Our target is the tRNA-binding domain of methionine--tRNA ligase from Haloquadratum walsbyi: EFEELDLRVAEIIETEPIEDADKLARIVVDLGIEQRQLVAGIRQLHDLDDLIGETVVIVANLEKAEIFGVESNGMLLAAGADADLLTTREDADPGTSIQ

Our starting design is a helical minibinder of 84 residues: SNLSRKERVSVLSEGLKEVARLLPQYKIPIYDVLEKMAKDKAKDPDKVSDKDIRSGISLIKQAVNHFLPGEERERQEKVLKLVQ

Predicted complex (target, then binder):
Amino acid sequence: EFEELDLRVAEIIETEPIEDADKLARIVVDLGIEQRQLVAGIRQLHDLDDLIGETVVIVANLEKAEIFGVESNGMLLAAGADADLLTTREDADPGTSIQ
Amino acid sequence: SNLSRKERVSVLSEGLKEVARLLPQYKIPIYDVLEKMAKDKAKDPDKVSDKDIRSGISLIKQAVNHFLPGEERERQEKVLKLVQ
Repeated sequence: EFEELDLRVAEIIETEPIEDADKLARIVVDLGIEQRQLVAGIRQLHDLDDLIGETVVIVANLEKAEIFGVESNGMLLAAGADADLLTTREDADPGTSIQ
Repeated sequence: SNLSRKERVSVLSEGLKEVARLLPQYKIPIYDVLEKMAKDKAKDPDKVSDKDIRSGISLIKQAVNHFLPGEERERQEKVLKLVQ
């Protein structure tokens, strides 16, 4: 049975490349009442330092995963081969649900 | 599971390849897992790390629970039964 995706606005507050995974980054996002760590395949497509402070959209209700020893609790949404990150036009608050 | 570690790695790798083919959002993390397991397998298939196997299983579980429908989901559920 498919489970509906819980899409939430978040703000990137920390980025770090993952050792031994040249295309992956560890991303910490703020969801308002909590922070979450996730693994994203954007390391070679974005300047990670430039992402800090950006408003993004995540899938918030996936099972936790462990990728190269790093816990991932969400999925950063991006469009196309260049991984253009989904955002909101007017900087919606972290934690805002997308319906 | 009745499978040897070598057999588990083989079944898991084939399942991961199918997920990456079907779901582009999983390609990058899956290819990194497959590459890591392939390097370990070339040295000694029985020493592919539990961490890498768990990473692959986690990716397939997410795909099954959230993205794969119908027959594709059922095939990956069988992969999970065999490798867990």

The site on the target is built from strands and loops. One loop carries Asp20, Ala21, Asp22, Lys23 and Leu24. Another stretch, from Asn61 to Gly69, mixes acidic Glu63 and Glu66 with nonpolar Leu62, Ala65, Ile67 and Phe68, while Phe2, Leu5 and Met75 add further hydrophobic surface. All the structures are computed, and every verdict on binding comes from a prediction of the interface, with nothing measured.

Each mutant is made from the best binder so far, which we call the current lead, and is compared with it. We begin in the binder's helix 3. Applied to the starting design, Asn65→Ala is predicted to disfavor binding. Alanine removes an amide that can both donate and accept hydrogen bonds, but neither version can be placed reliably on the target, so we cannot point to a lost partner.

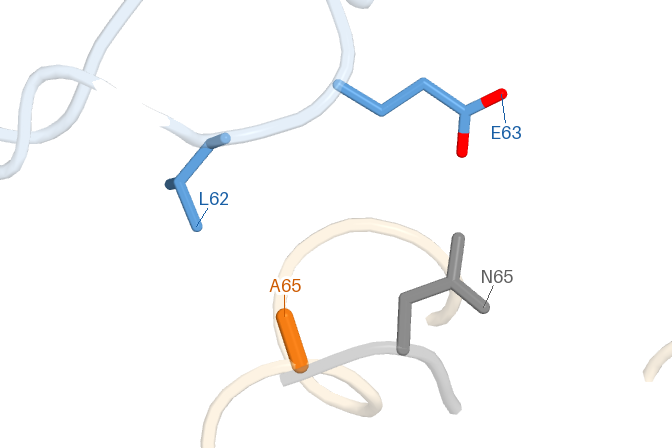
Binder Asn65→Ala, with the old side chain in gray, the new one in orange, and target Leu62 and Glu63 in blue. The close-ups each come from a single predicted structure, whose polar contacts are dashed; a bond that most other predictions lack is treated as absent in the text.

Relative to the current lead, Tyr26→Phe in helix 2 gives an equivalent binder in the prediction. The aromatic ring stays and the hydroxyl goes, which suggests that the hydroxyl matters little here, although the docking is still uncertain. With a tie, as with a loss, we keep the design we had.

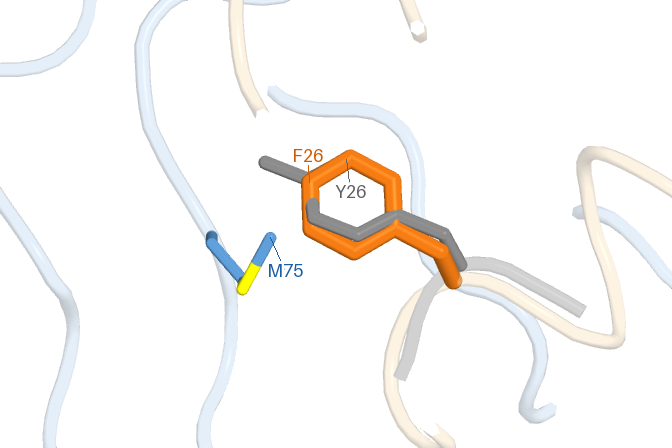
Binder Tyr26→Phe, shown with target Met75.

Back in helix 3, the computed effect of Asn65→Glu is unfavorable. The side chain becomes longer and negatively charged, but without a dependable pose we cannot say whether either property is responsible.

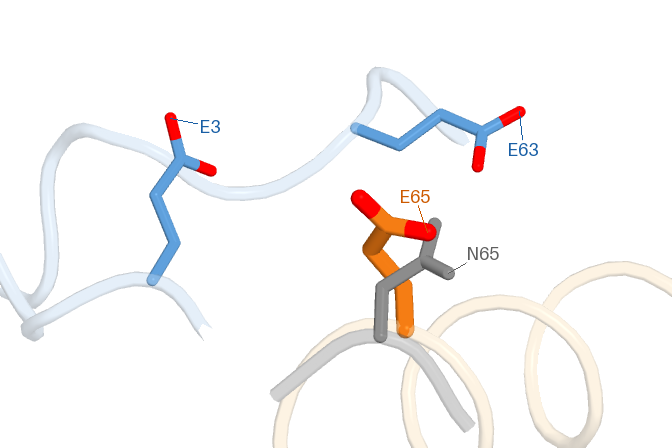
Binder Asn65→Glu, shown with target Glu3 and Glu63.

Applied to the current lead, Gln62→Asn disfavors predicted binding. This helix 3 substitution keeps the amide and shortens its tether by one methylene. Reach may therefore matter, though we have no reliable contacts for either design to check that against.

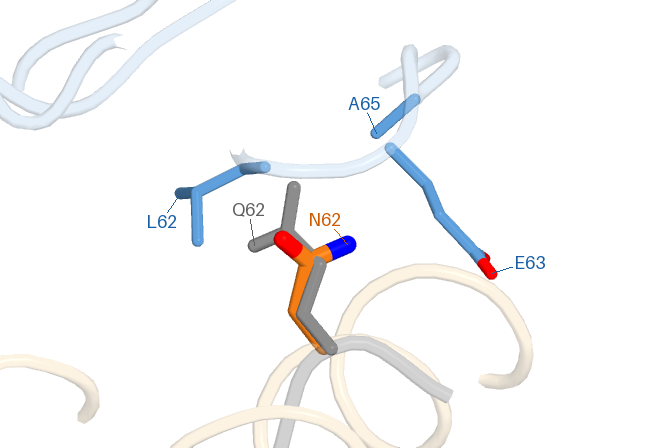
Binder Gln62→Asn, with target Leu62, Glu63 and Ala65.

Asn65→Arg is expected to make the current lead a poorer binder, and its placement is again unresolved. Small, acidic and basic replacements have all fallen short at this position, so the preference seems to be for something about asparagine itself.

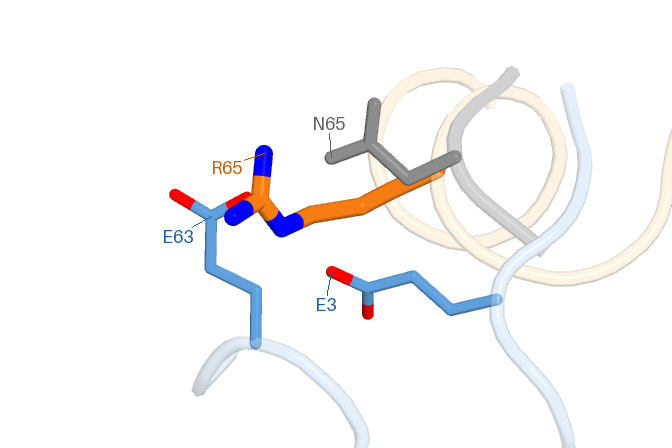
Binder Asn65→Arg, shown with target Glu3 and Glu63.

Now take Asp46→Glu, in a binder loop. The prediction is slightly favorable, and this mutant becomes the current lead. The complex now has a pose we can interpret, yet Glu46 makes no lasting contact with the target. The charge is the same and the side chain a little longer, and the contacts do not explain the small gain.

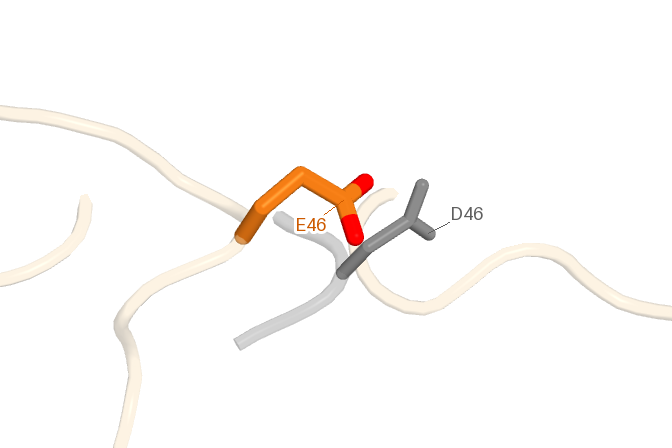
Binder Asp46→Glu, with no target residue near enough to draw.

Applied to this new lead, Leu68→Phe is computed to disfavor binding. The binder's Leu68 lies in a loop and has no consistent partner on the target, and with phenylalanine the docking becomes uncertain. The larger ring may be hard to accommodate, but no specific contact accounts for the loss.

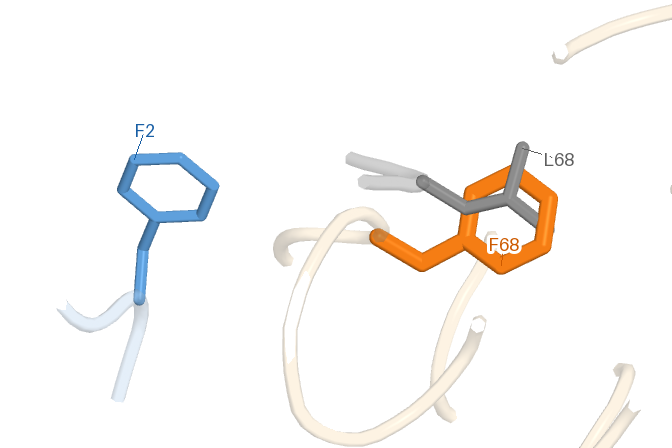
Binder Leu68→Phe, shown with target Phe2.

Relative to the current lead, Arg54→Asn leaves predicted binding about the same. Arg54, in helix 3, forms a salt bridge with target Glu66, which a neutral asparagine cannot do. The tie hints that the bridge is dispensable, with the caution that this mutant cannot be positioned with confidence.

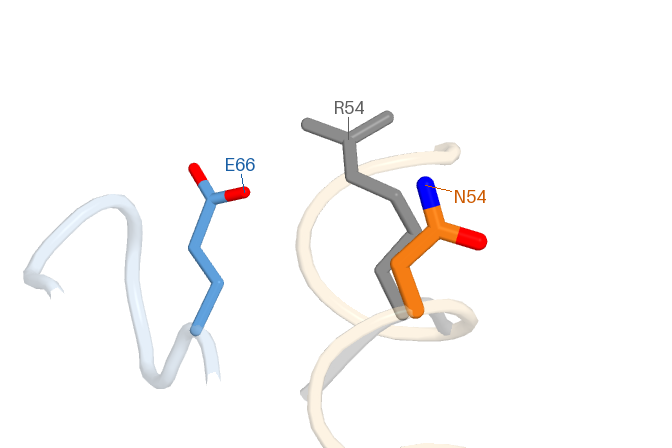
Binder Arg54→Asn, shown with target Glu66.

For Gln62→Ala, the predicted effect is unfavorable. In the current lead, Gln62 hydrogen-bonds to the backbone of target Glu63, whereas the alanine mutant has no well-defined placement. Alanine lacks the amide, and the earlier asparagine holds it on a shorter stem, so both results fit a need for a polar group at glutamine's distance from the helix.

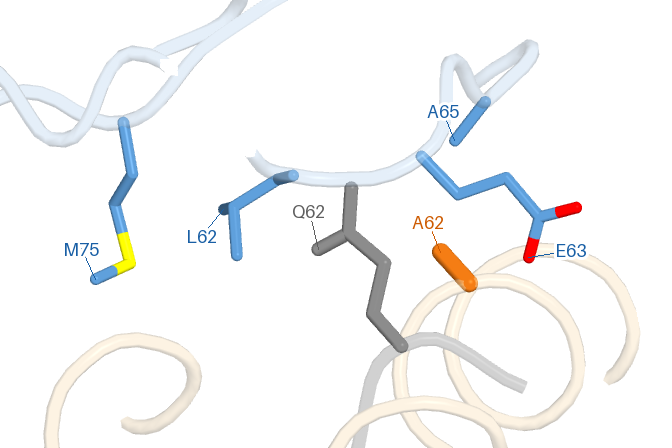
Binder Gln62→Ala, with target Leu62, Glu63, Ala65 and Met75.

Applied to the current lead, Ser55→Val is predicted to weaken binding. Ser55, in helix 3, rests against target Ile67 and hydrogen-bonds to the backbone of target Phe68. With valine, the pose is no longer reliable. Valine has no hydroxyl and branches close to the main chain, and either feature could be costly so near the target's backbone.

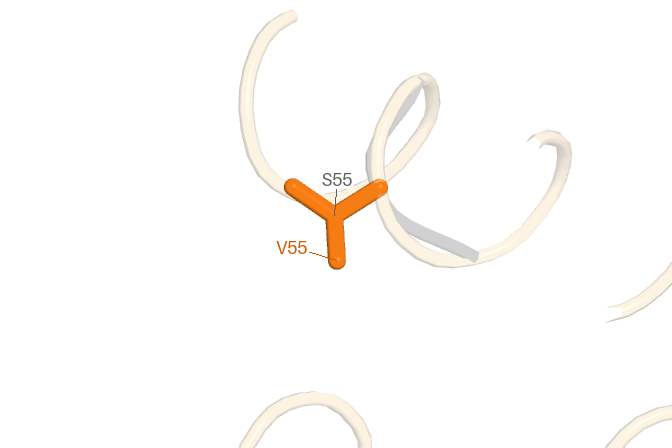
Binder Ser55→Val, with the old binder laid onto the new pose and no target residue close enough to draw.

Relative to the current lead, Pro29→Met makes a far better binder in the prediction, and we carry it forward. Both residues sit in helix 2 against target Leu24, and elsewhere binder Ser55 loses its packing on target Ile67, so the contacts alone do not explain so large a gain. Proline, however, lacks a backbone NH and can distort a helix. Methionine suits helices and can mold itself to a leucine, so a plausible inference is a better-formed helix 2 with a closer hydrophobic fit.

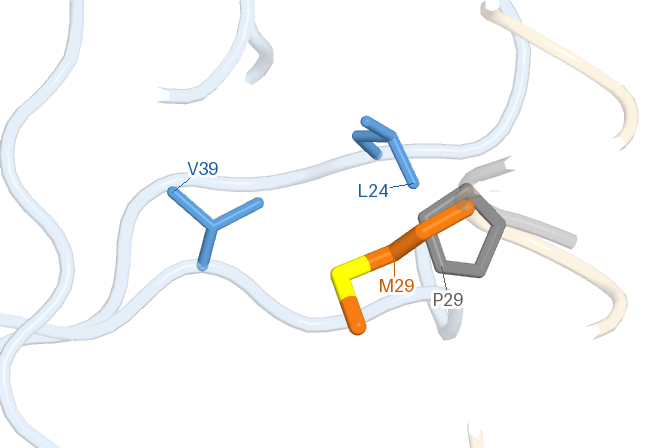
Binder Pro29→Met, shown with target Leu24 and Val39.

Also in helix 2, Tyr31→Asp is computed to be slightly favorable, and it joins the current lead. Neither residue engages the target steadily. Exchanging an aromatic ring for a small charged group may act through the binder's own surface, but the interface offers no direct explanation.

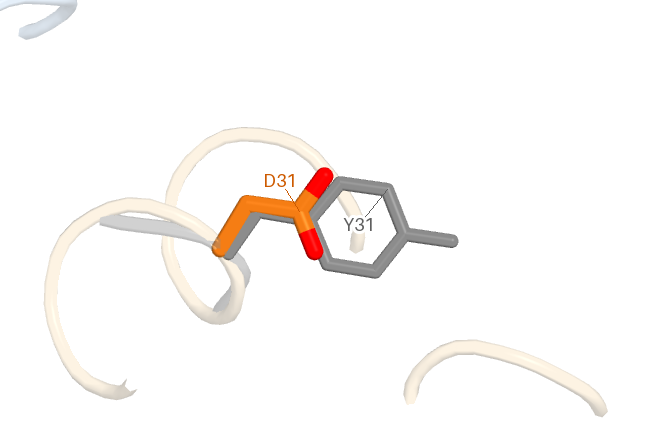
Binder Tyr31→Asp, with no target residue within drawing range.

Applied to that design, Ser58→Ile is predicted to be binding-neutral. Ser58, in helix 3, touches target Ala65 and hydrogen-bonds to the backbone of target Glu66. Isoleucine gives up the bond and lies against target Glu63 and Ala65.

The changes spread further. Binder Met29 moves from target Leu24 to Val39 and Ile67, and binder Lys51 gains a salt bridge with target Glu66. Binder Asp32 loses its packing on target Ala21 and its bond to the backbone of target Asp22. Gains and losses appear to cancel, and we keep serine.

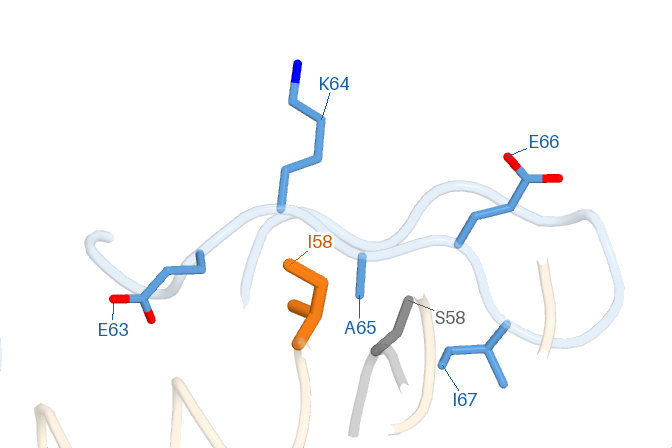
Binder Ser58→Ile, with the target stretch from Glu63 to Ile67.

We return to Arg54→Asn, now on a lead containing Met29 and Asp31, and it again gives an equivalent predicted binder. This time we can read the contacts. The salt bridge is gone and Asn54 only grazes target Glu66, while binder Asn65 picks up packing against target Glu63. Charged groups must shed water to pair, which may be why this bridge seems worth little overall. Arg54 stays.

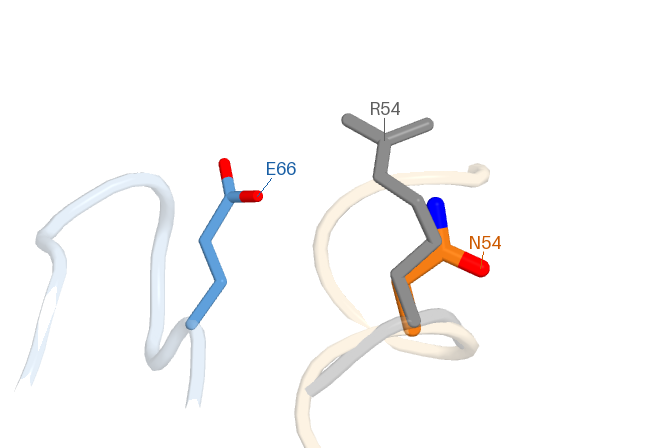
Binder Arg54→Asn, drawn alongside target Glu66.

His66→Met, in helix 3, has no appreciable computed effect. Histidine contacts target Leu62 and hydrogen-bonds to the backbone of target Glu63. Methionine loses that bond but spreads across target Glu3, Leu5, Asn61 and Leu62, while binder Phe67 comes away from target Met75. Broader packing seems only to repay what is lost, so the current lead is unchanged.

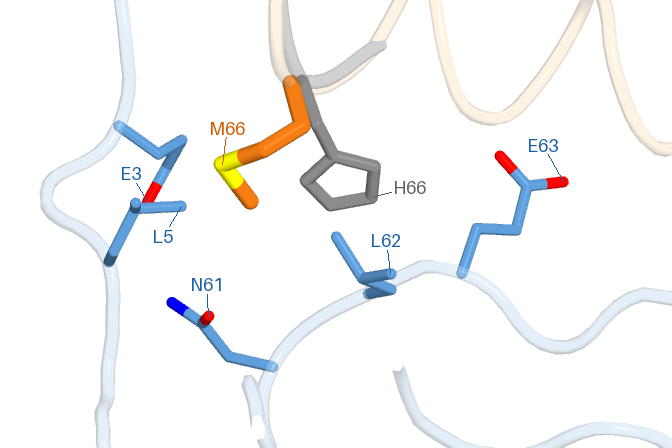
Binder His66→Met, with target Glu3, Leu5, Asn61, Leu62 and Glu63.

Applied to the current lead, Val11→Ile is modelled as binding-neutral. This helix 1 position has no persistent target contact with either side chain. Elsewhere, binder Ser55 regains target Ile67 and binder Arg73 meets target Glu1, while binder Asp32 loses a salt bridge with target Lys23. These indirect shifts bring no apparent net benefit, and valine remains.

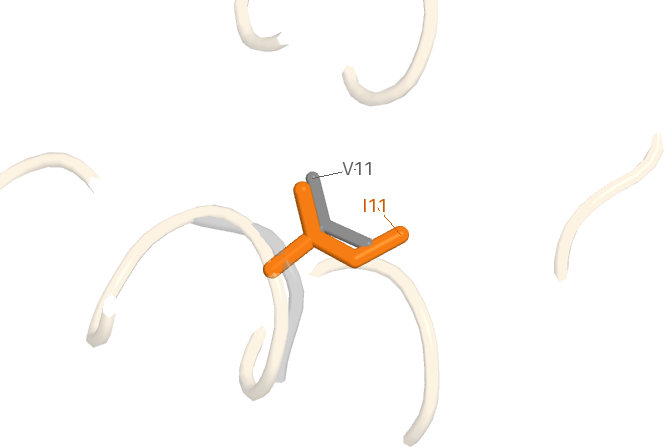
Binder Val11→Ile, with no target residue close enough to show.

Relative to the current lead, Gln62→Tyr is predicted to make a far poorer binder. Locally, tyrosine keeps glutamine's packing on target Leu62 and its bond to the Glu63 backbone, and it adds contact with target Ala65 and a bond to the backbone of target Ser72.

But look along the rest of the interface. Binder Gln25 loses its packing on target Met75, binder Asp32 on target Leu24, and binder Leu59 on target Ile67. In exchange, binder Met29 reaches target Val39 and Ala40, and binder Ser55 bonds to the backbone of target Glu66. We may infer that the bulky ring shifts how both helices are seated. Together with asparagine and alanine, it suggests that this position needs glutamine's size as well as its hydrogen bonding.

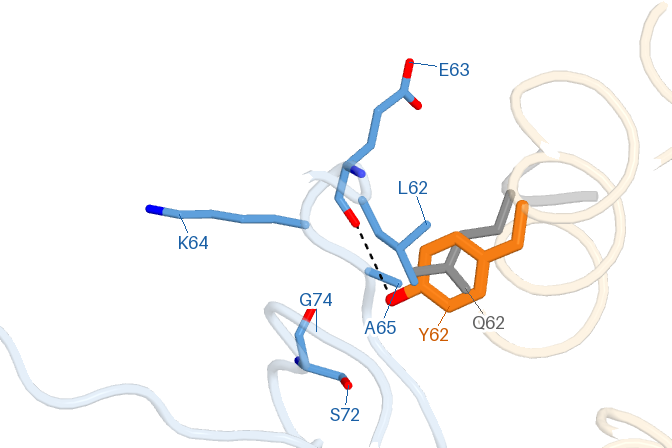
Binder Gln62→Tyr, with target Leu62 through Ala65, Ser72 and Gly74.

For Asp52→Tyr, in helix 3, the prediction is favorable, and the mutant becomes the current lead. Aspartate only brushes target Phe68, whereas tyrosine packs against target Phe68 and Asp20 and hydrogen-bonds to Asp20. Binder Lys36 also engages that target loop, bonding to the Asp20 backbone, touching Ala21 and forming a salt bridge with Asp22, although binder Asp32 loses its bridge to target Lys23. Tyrosine probably suits this spot because it offers a ring to the aromatic neighbor and a hydroxyl to the acidic one, while removing a negative charge near an acidic loop.

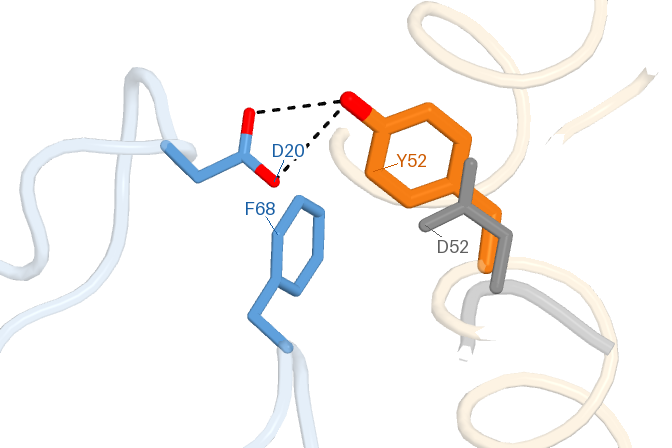
Binder Asp52→Tyr, shown with target Asp20 and Phe68.

Applied to this lead, His66→Ile is neutral for predicted binding. Isoleucine keeps contact with target Leu62 and trades the bond to the Glu63 backbone for packing on target Phe2 and Leu5. Binder Ser58 gains packing on target Glu66, and binder Gln62 on target Glu63. Binder Asn65 meets target Phe2 but loses its hydrogen bond to target Glu63, and binder Lys36 leaves target Ala21. As with methionine, nonpolar contact seems to replace polar contact at about equal value, and we keep histidine.

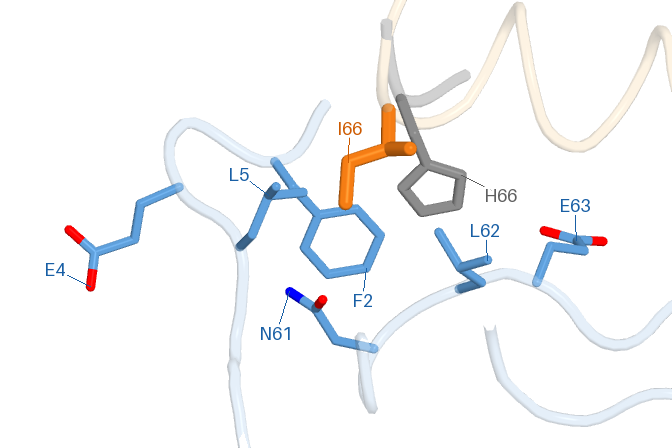
Binder His66→Ile, with target Phe2, Glu4, Leu5, Asn61, Leu62 and Glu63.

The best design overall therefore carries Pro29→Met/Tyr31→Asp/Asp46→Glu/Asp52→Tyr. It has a confidently modelled interface and is predicted to bind far better than the start.

Here is its sequence: SNLSRKERVSVLSEGLKEVARLLPQYKIMIDDVLEKMAKDKAKDPEKVSDKYIRSGISLIKQAVNHFLPGEERERQEKVLKLVQ

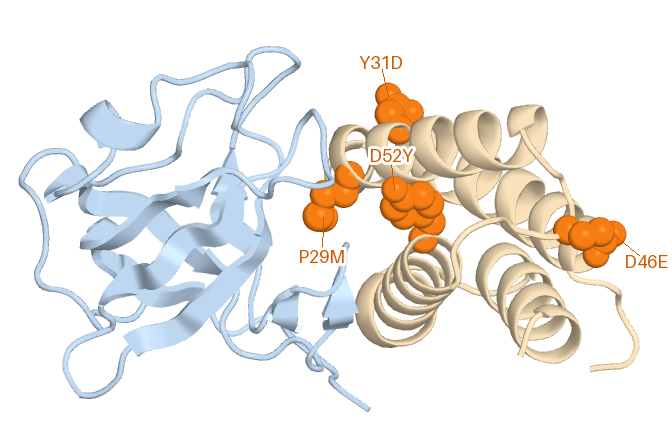
The whole final complex, with the target in pale blue, the binder in pale orange, and the side chains that differ from the start as orange spheres.

So what does this target want from a binder? The predictions favor an interface carried by helices 2 and 3. On helix 2, the largest gain comes from methionine at position 29, a flexible, helix-compatible hydrophobic residue against target Leu24. Around it, binder Asp32, Glu35 and Lys36 engage the target's charged loop, binder Val33 meets target Phe68, and binder Gln25 and Tyr26 cover target Met75.

On helix 3, the predictions favor tyrosine at 52, spanning target Asp20 and Phe68, and polar side chains sized to meet the target's backbone, especially serine at 55 and glutamine at 62. Asparagine is preferred at 65, perhaps for the hydrogen bond it makes to target Glu63 in the final model. Nonpolar packing comes from binder Leu59 on target Ile67 and from binder Phe67 on target Leu5, Leu62 and Met75, though neither position is varied here. Binder positions 26, 54, 58 and 66 tolerate the alternatives we have seen, and binder Asp31 and Glu46 bring slight predicted gains without steady contact.

What the predictions disfavor in the binder is proline at 29, aspartate at 52, valine at 55, a shorter or much bulkier residue at 62, alanine or a long charged side chain at 65, and phenylalanine at 68. They also caution us against judging a substitution by its own contacts, since a side chain can gain partners while the interface as a whole fares worse.